# A nanobody against a clostridial FeS cluster biogenesis domain

Target, an FeS cluster biogenesis domain-containing protein from Clostridia: MKVIASREAIEYLKDYLKDKEKNAVRFQLCEVCCGTAEMEMVYDRQKDDDECYELEGIKFVASKDFSFLVGNVYIEKTEHGVDIKKNYNY

Starting nanobody (VHH, 120 residues): QVQLQESGGGLVQAGGSLRLSCAASGSISDIYAMDWDRQAPGKQRELVATIFPDGSIRYADSVKGRFTISRDNAKNTVYLQMNSLKPEDTAVYYCNAYRFDEGGRLKAYWGQGTQVTVSS

Predicted starting complex, target first:
Amino acid sequence: MKVIASREAIEYLKDYLKDKEKNAVRFQLCEVCCGTAEMEMVYDRQKDDDECYELEGIKFVASKDFSFLVGNVYIEKTEHGVDIKKNYNY
Amino acid sequence: QVQLQESGGGLVQAGGSLRLSCAASGSISDIYAMDWDRQAPGKQRELVATIFPDGSIRYADSVKGRFTISRDNAKNTVYLQMNSLKPEDTAVYYCNAYRFDEGGRLKAYWGQGTQVTVSS
């Protein structure tokens, strides 16, 4: 698991997560329907069994069992937050 | 969309073996990874084994040394060889496929599952 982000996304996350109890960005699967799911980003605290990637003081986490599937992600600023723009698989 | 069909489950005595199969169809040219997970009654779904297109493999500690995941790239089929089966391996086994959409978001798909029951 590796994360890169636009300058705007980094600045947004630093400001938003400042003084938050849930000060990490978690990658997780969310079931959508009928034998399908998609990866989402949520704000959460780091847990003991997480894999963690740190980018400029921002913690990106996933469970150790899921982190192998996240891959290499590029994150951009959106109108109301951040979202994955690209994934670089190798 | 990706469609997955699991097969090969059944009833087996402890110490026995089973081979599960998972055939993938549909939009399968860009599958990133495939794995097996399982769910026993009243328990959370847990990862069993993962295989990537480059052949790299990961196992859960609970099955390491007993289970082997393999892939037939020509048939887009993944297998799970389960040896030295224990009653605690009793579960519905799901085959999962993962791909990235055009926006770089990971998508996961799984089938109906196949029941494995291990009697003491």

The site combined a helical face of the target, carrying D65, F66, F68 and L69, with a neighbouring strand running from T36 to M39. In the starting model, the binder's Y32, F52 and Y98 gathered around L69, while its CDR3 ran along the strand and reached the target's D83 and N87. Numbering is sequential along each chain and follows no antibody scheme.

All structures and binding effects here are computed estimates, which only experiments could confirm. Each step was made on the parent, meaning the best design up to that point, and compared with it.

## CDR1 and CDR3 near the target's L69 and K85

Step 1 was Y98S+F100E, and with it present the binder's predicted hold on the target loosened greatly. In the parent, Y98 and F100 of CDR3 had rested on the target's L69 and N87, respectively. The variant had no reliable bound model. Trading both rings for a small hydroxyl and a carboxylate probably removed useful nonpolar surface, though neither edit could be blamed alone.

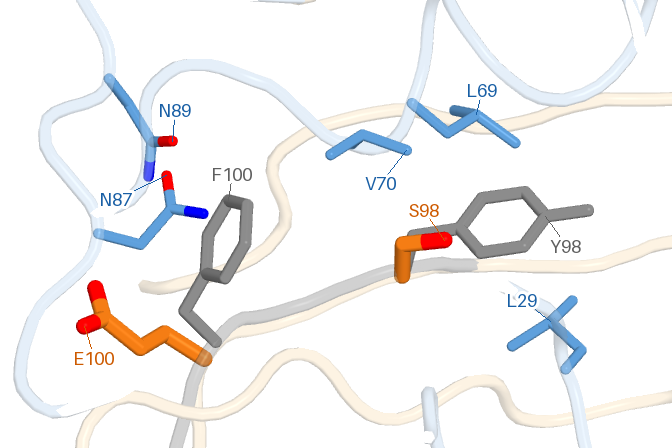
Y98S+F100E laid onto the parent's pose near the target's L69, V70 and N87, with old side chains gray, new ones orange and target residues blue. Throughout, dashed lines are the polar contacts of just the one model drawn; the description keeps to bonds found in a majority of the models.

In the A33R variant of step 2, the modelled hold was much weaker. The binder's A33, in CDR1, had only grazed the target's L69, and with arginine there no convincing pose emerged. A long, charged side chain likely had little room and no partner beside that leucine.

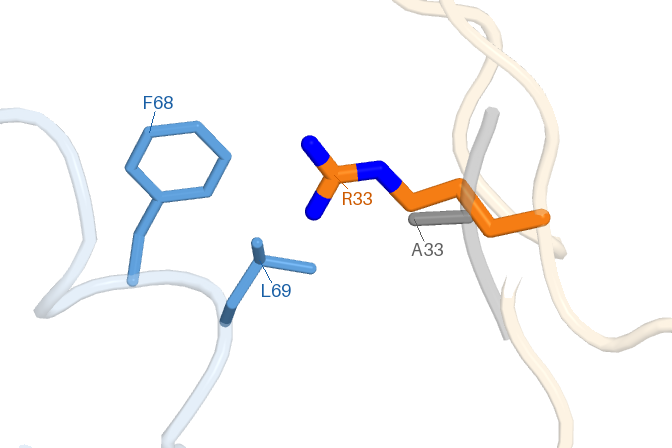
A33R with the target's F68 and L69.

Step 3, G103D, was predicted to be a weaker binder than the parent. G103 of CDR3 had brushed the target's I84, K85 and K86. The aspartate brushed I84 and K85 without forming a salt bridge, and elsewhere the binder's R58 lost its salt bridge to the target's D65. Placing an acid near a lysine had not been enough to pair them.

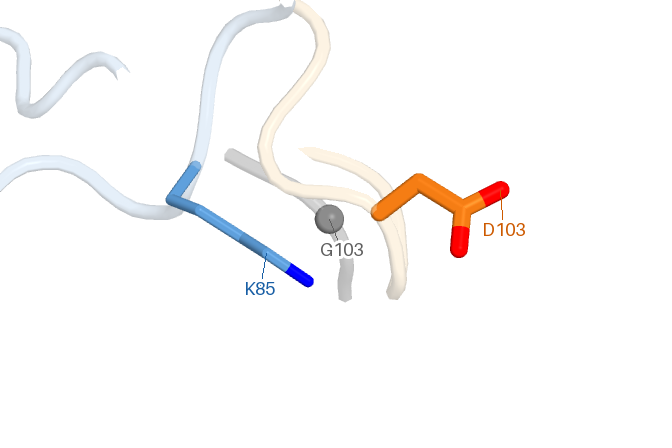
G103D with the target's K85.

With Y98H+F100I in step 4, the computed hold slackened sharply. No dependable pose remained to show what replaced the binder's contacts with the target's L69 and N87. Histidine is smaller and more polar than tyrosine, and isoleucine is branched where phenylalanine is flat, so the pair may have covered this surface poorly.

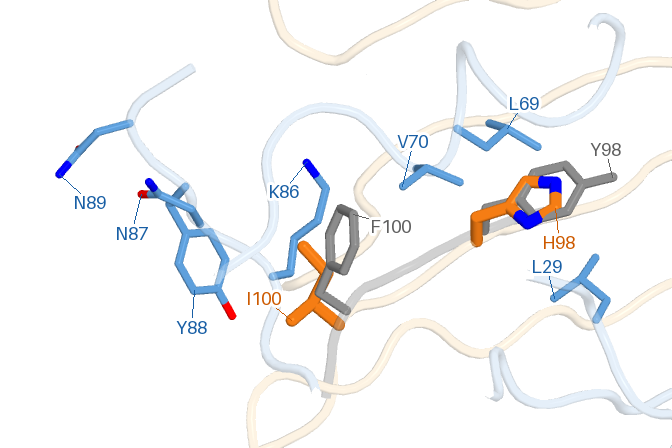
Y98H+F100I with the target's L69, V70 and N87.

In step 5, the Y98N+G103M variant had a weaker predicted hold. Its placement on the target was uncertain. Asparagine would be a poor substitute for a ring lying against the target's L69, but methionine also added bulk where the binder's G103 had made only glancing contact, and the effects could not be separated.

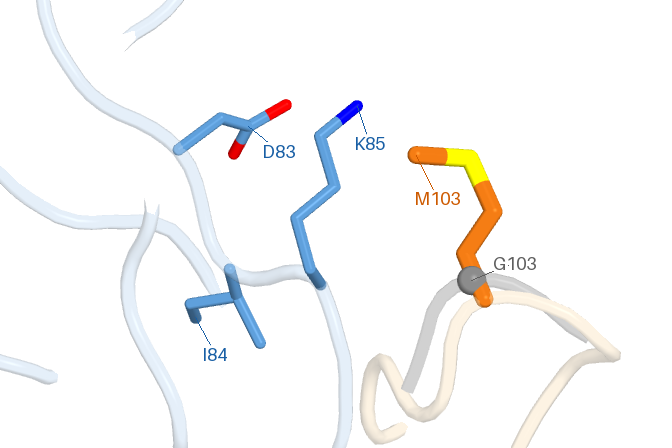
G103M with the target's D83, I84 and K85.

Step 6, Y98L+G103K, was also expected to bind less well than the parent. The binder's L98 still packed against the target's L69, as a nonpolar side chain might. K103 skimmed the same residues as the glycine had, bringing a positive charge near the target's K85 and K86, and the binder's R58 again lost its salt bridge to D65. Either edit could have carried the cost.

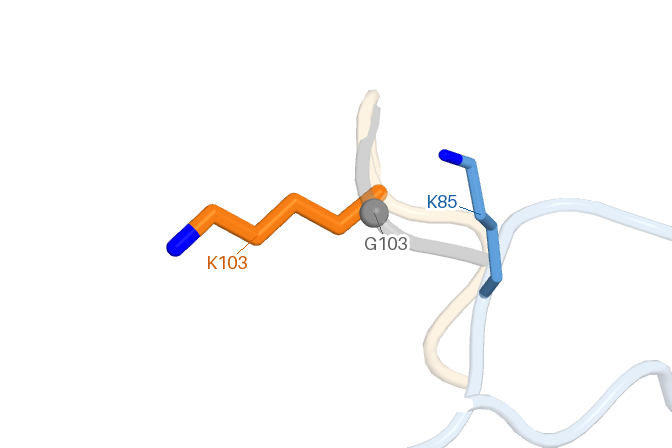
G103K with the target's K85.

## The helical face and the rim of the site

Step 7 introduced R58W+Y109L, and the modelled grip loosened markedly. R58 in CDR2 had paired with the target's D65 and leaned on F68, while Y109 in CDR3 had lain against the target's T36. Tryptophan cannot form that ion pair and leucine offers less surface than tyrosine, but without a trustworthy pose the cause stayed open.

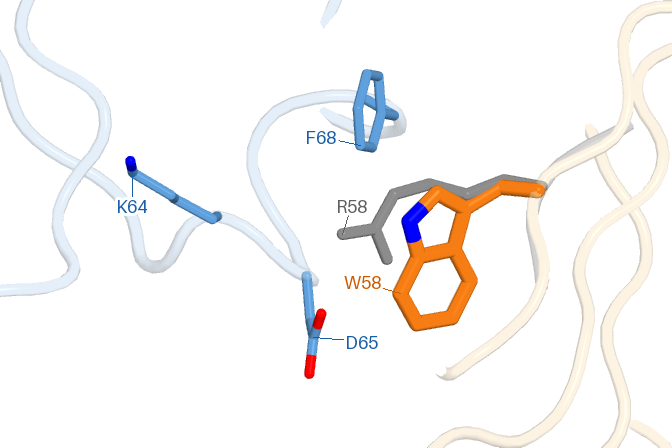
R58W laid onto the parent's pose, with the target's K64, D65 and F68.

In the Y32H+M34V variant of step 8, the predicted hold was about unchanged. In CDR1, Y32 had packed on the target's L69 and N89, whereas H32 hydrogen-bonded to the L69 backbone. Neither residue at binder position 34 made steady contact. The binder's L47 and T50 gained packing on F68, while R58 lost its salt bridge to D65. These shifts may have offset one another, and the parent was kept.

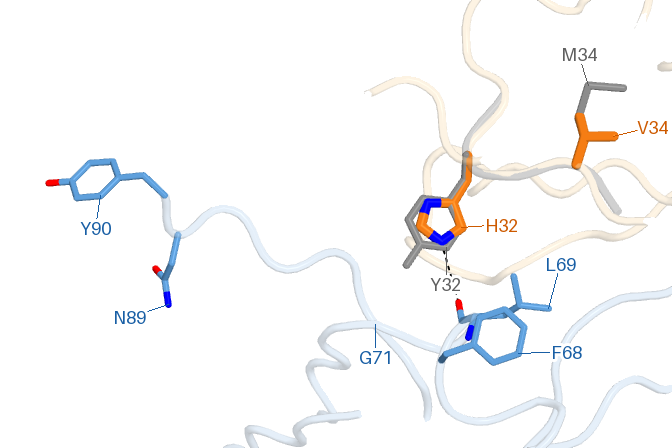
Y32H+M34V with the target's F68, L69 and N89.

G103L, in step 9, was computed to be a poorer binder than the parent. The leucine only skimmed the target's I84 and K85, so its nonpolar surface found little to cover. Nearby, the binder's R105 lost its packing on E38 and its hydrogen bond to the M39 backbone, suggesting that the edit had disturbed the loop.

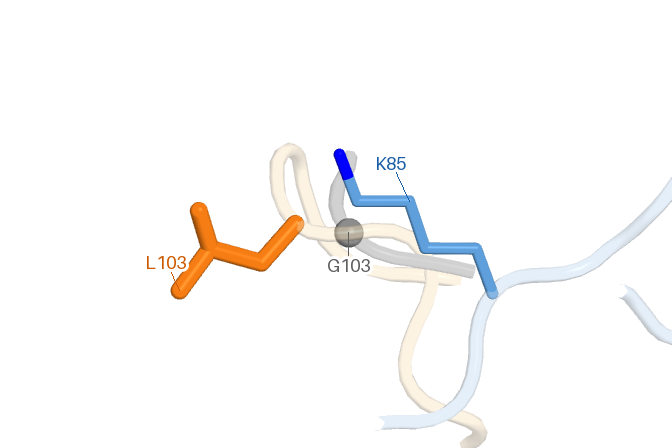
G103L with the target's K85.

Once T50F+Y98W was present in step 10, the expected hold fell steeply. The binder's T50, in CDR2, had lain just within reach of the target's L69, and Y98 had packed against it. The variant could not be placed with confidence. Enlarging both side chains around the same leucine may have overfilled the space.

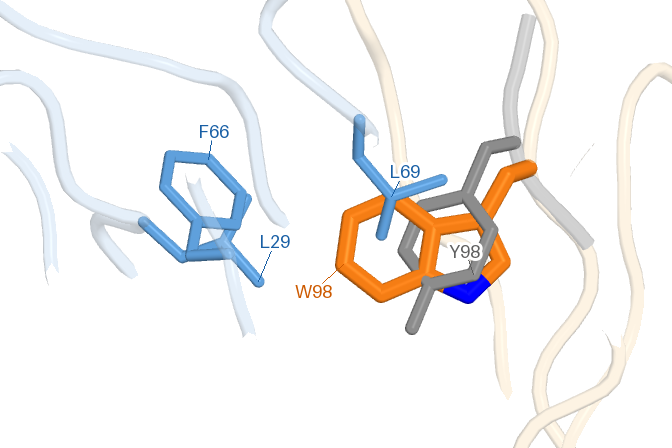
Y98W with the target's L29, F66 and L69.

## CDR3 along the strand, CDR1 and CDR2 on the helix

In step 11, the G104A+R105P variant held the target more weakly in the model. The binder's G104 had grazed the target's I84, K86 and N87, but alanine made no steady contact. P105 kept the arginine's packing on E38 and lost both its hydrogen bond to the M39 backbone and its salt bridge with D83. The binder also gave up the L106 contact with L69 and the salt bridges from K107 to E38 and from R58 to D65. Proline cannot donate a hydrogen bond, and both edits restrict the backbone, which could explain why the losses spread.

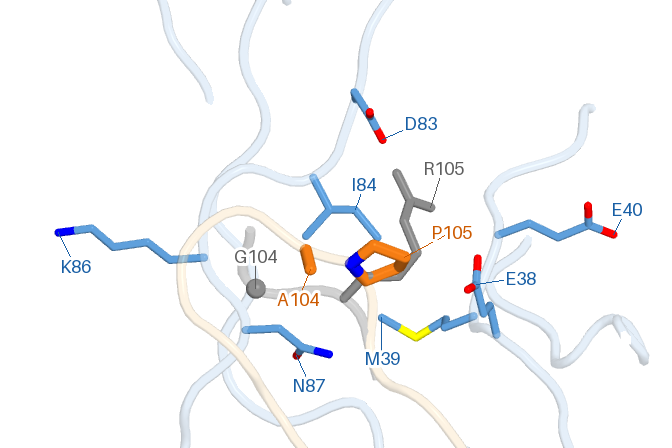
G104A+R105P with the target's E38, M39, D83 and I84.

Step 12, Y109R, was predicted to be a stronger binder than the parent. The arginine packed against the target's T36 just as the tyrosine had, so the contacts did not explain the gain. A positive charge may have suited a region bearing the target's E31 and E38, although no new salt bridge appeared. This variant became the parent.

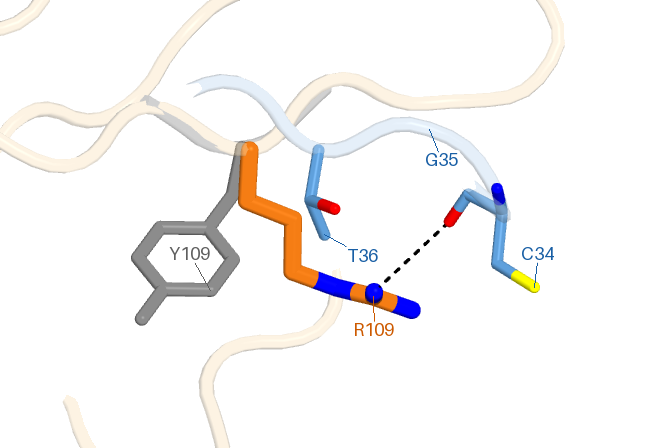
Y109R with the target's C34, G35 and T36.

With Y32T+F52P in step 13, the modelled hold loosened drastically. The binder's Y32 had covered the target's L69 and N89, and F52 in CDR2 had covered F68 and L69. Neither replacement kept a steady contact. Threonine and proline were probably too short to do the work of the rings on this hydrophobic face.

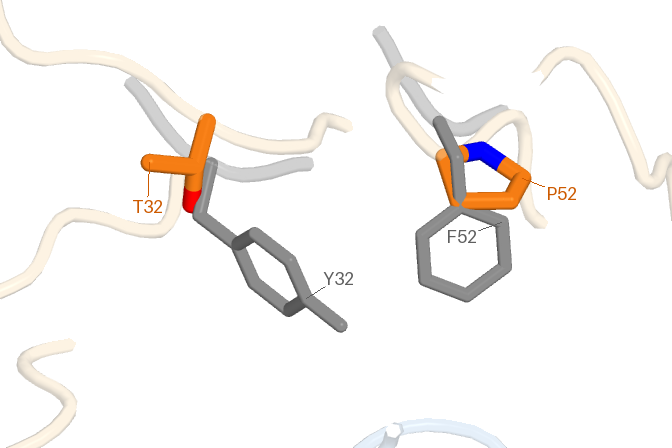
Y32T+F52P, with the parent laid onto the variant's pose and no target residue near enough to draw.

In the T50S+L106I variant of step 14, the computed hold was far weaker. The binder's T50 had been marginal to the target's L69, but L106 in CDR3 had formed a backbone hydrogen bond with M39 and nestled against M39, F66 and L69. No credible pose was found. Isoleucine branches closer to the backbone than leucine and may have fitted that hollow badly, though a contribution from the serine could not be excluded.

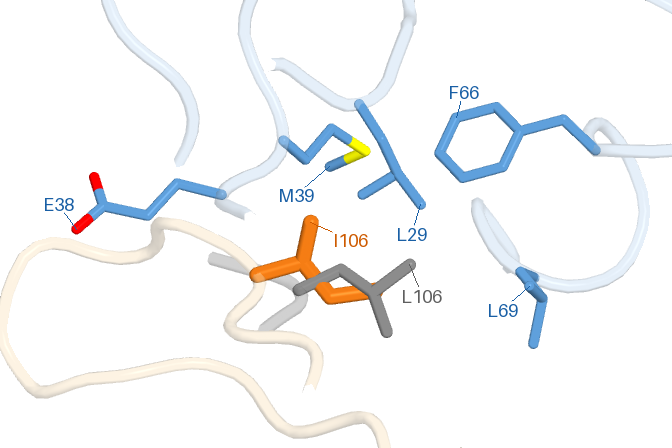
L106I with the target's M39, F66 and L69.

## The CDR3 loop and its neighbours

Step 15, F100W+R105H, was expected to bind more strongly than the parent. The binder's F100 had touched the target's N87 and N89, whereas W100 kept N87 and reached M39, V70 and V73. H105 packed on and hydrogen-bonded to D83, giving up the arginine's salt bridge there and its contacts with E38 and M39. Elsewhere, the binder's Y32 gained a hydrogen bond to the L69 backbone, and P53 and D54 settled against the target's Y90. Burial of the larger ring among nonpolar residues was a plausible cause, but neither edit was tested alone. Both were carried forward.

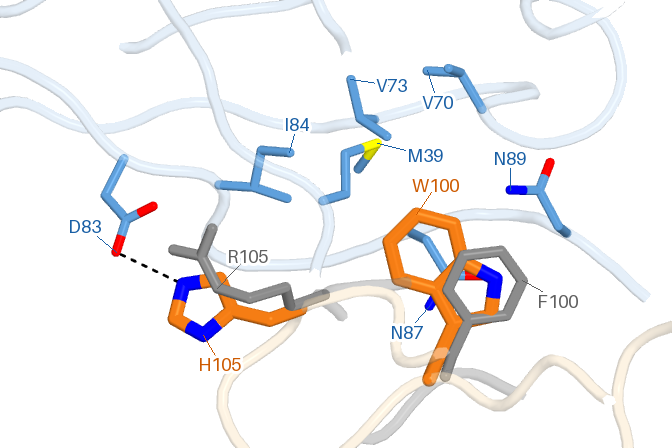
F100W+R105H with the target's M39, V70, V73, D83 and N87.

When D35S+G103E was added in step 16, the predicted hold tightened. The binder's D35, in CDR1, had grazed the target's L69. Serine made no steady contact, but the binder's T50 now packed on that leucine. E103 brushed the target's I84 and K85 much as glycine had, with no salt bridge. Removing a charge from beside a hydrophobic patch may have helped, or the glutamate may have benefited from nearby lysines, although aspartate at 103 had not. The pair joined the parent with the credit unresolved.

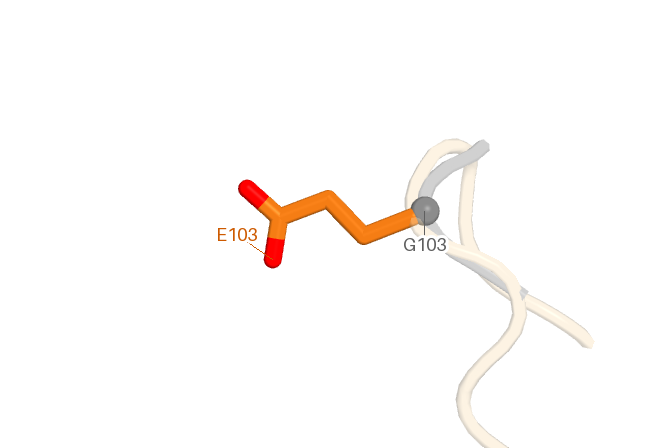
G103E, with no target residue near enough to draw.

In step 17, the K107L+A108W variant had a much weaker modelled hold. In CDR3, K107 had packed on the target's E38 and formed a salt bridge with it. A108 had tucked against L29 while pairing its backbone with A37. The variant yielded no reliable pose. Leucine removed the complementary charge, and tryptophan was probably too large for the space that a methyl group had filled.

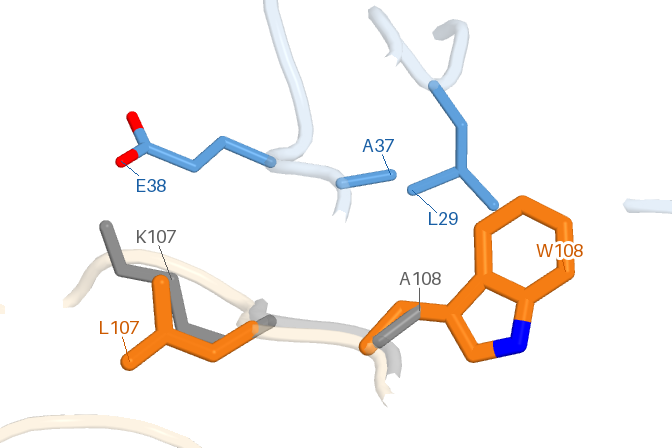
K107L+A108W with the target's L29, A37 and E38.

Step 18, W100N+R109N, was predicted to be a far weaker binder than the parent. The binder's W100 had packed on the target's M39, V73 and N87, while N100 met only K86. N109 packed on T36, where the arginine in this parent had only skimmed C34, G35 and T36. The binder's L47, T50 and F52 also lost their contacts with F66, L69 and Y90, respectively. Leaving the tryptophan's nonpolar pocket empty seemed the likelier cause, though the charge at 109 was lost too.

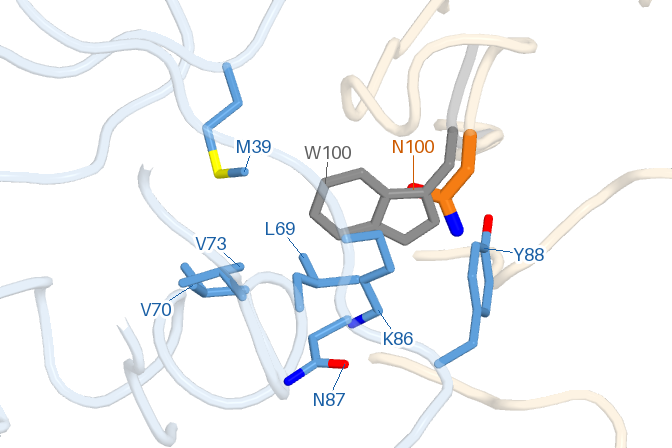
W100N with the target's M39, V73, K86 and N87.

## The interface as a whole

The best design came from step 16 and carried D35S+F100W+G103E+R105H+Y109R. It was predicted to bind far better than the start, with a confidently modelled interface.

Final sequence: QVQLQESGGGLVQAGGSLRLSCAASGSISDIYAMSWDRQAPGKQRELVATIFPDGSIRYADSVKGRFTISRDNAKNTVYLQMNSLKPEDTAVYYCNAYRWDEEGHLKARWGQGTQVTVSS

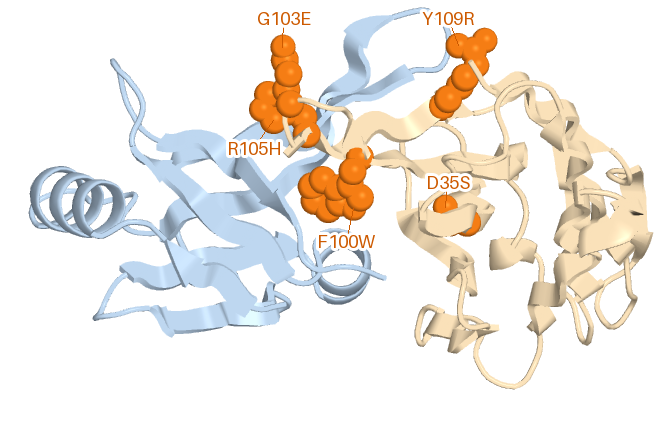
The final complex, with the target pale blue, the binder pale orange and side chains that differ from the start shown as orange spheres.

On the helical face, the predictions favored a largely nonpolar collar around the target's L69, built from the binder's Y32, L47, T50, F52 and Y98. Y32, F52, P53 and D54 also met the target's Y90. Histidine was tolerated at 32 alongside M34V, but every variant that replaced Y98 fared worse, always with a second edit present. At the rim, the binder's D61 paired with the target's K64, and R58 lay on F68 without its original salt bridge.

Along the strand, the models favored keeping the backbone hydrogen bonds from the binder's L106, A108 and W110 to the target's M39, A37 and G35. The side chains that went with them were leucine at 106, a positive charge at 107 facing E38, a small residue at 108 and the broad ring at 110. Arginine at 109 was the only gain traced to a single edit. In the loop, the preferred combination was a large aromatic at 100, reaching the target's M39 and V73, with a hydrogen-bond donor at 105 for D83. Position 103 stayed peripheral and was sensitive to context.

The predictions argued against a long, charged residue at binder position 33, small polar residues at 98 or 100, and stripping the rings from 32 and 52 together. They also disfavored enlarging 50 and 98 at once, stiffening 104 and 105, and the variants that reshaped 106 to 108. Most of these cautions rested on paired edits, so they applied more firmly to the combinations than to any single residue.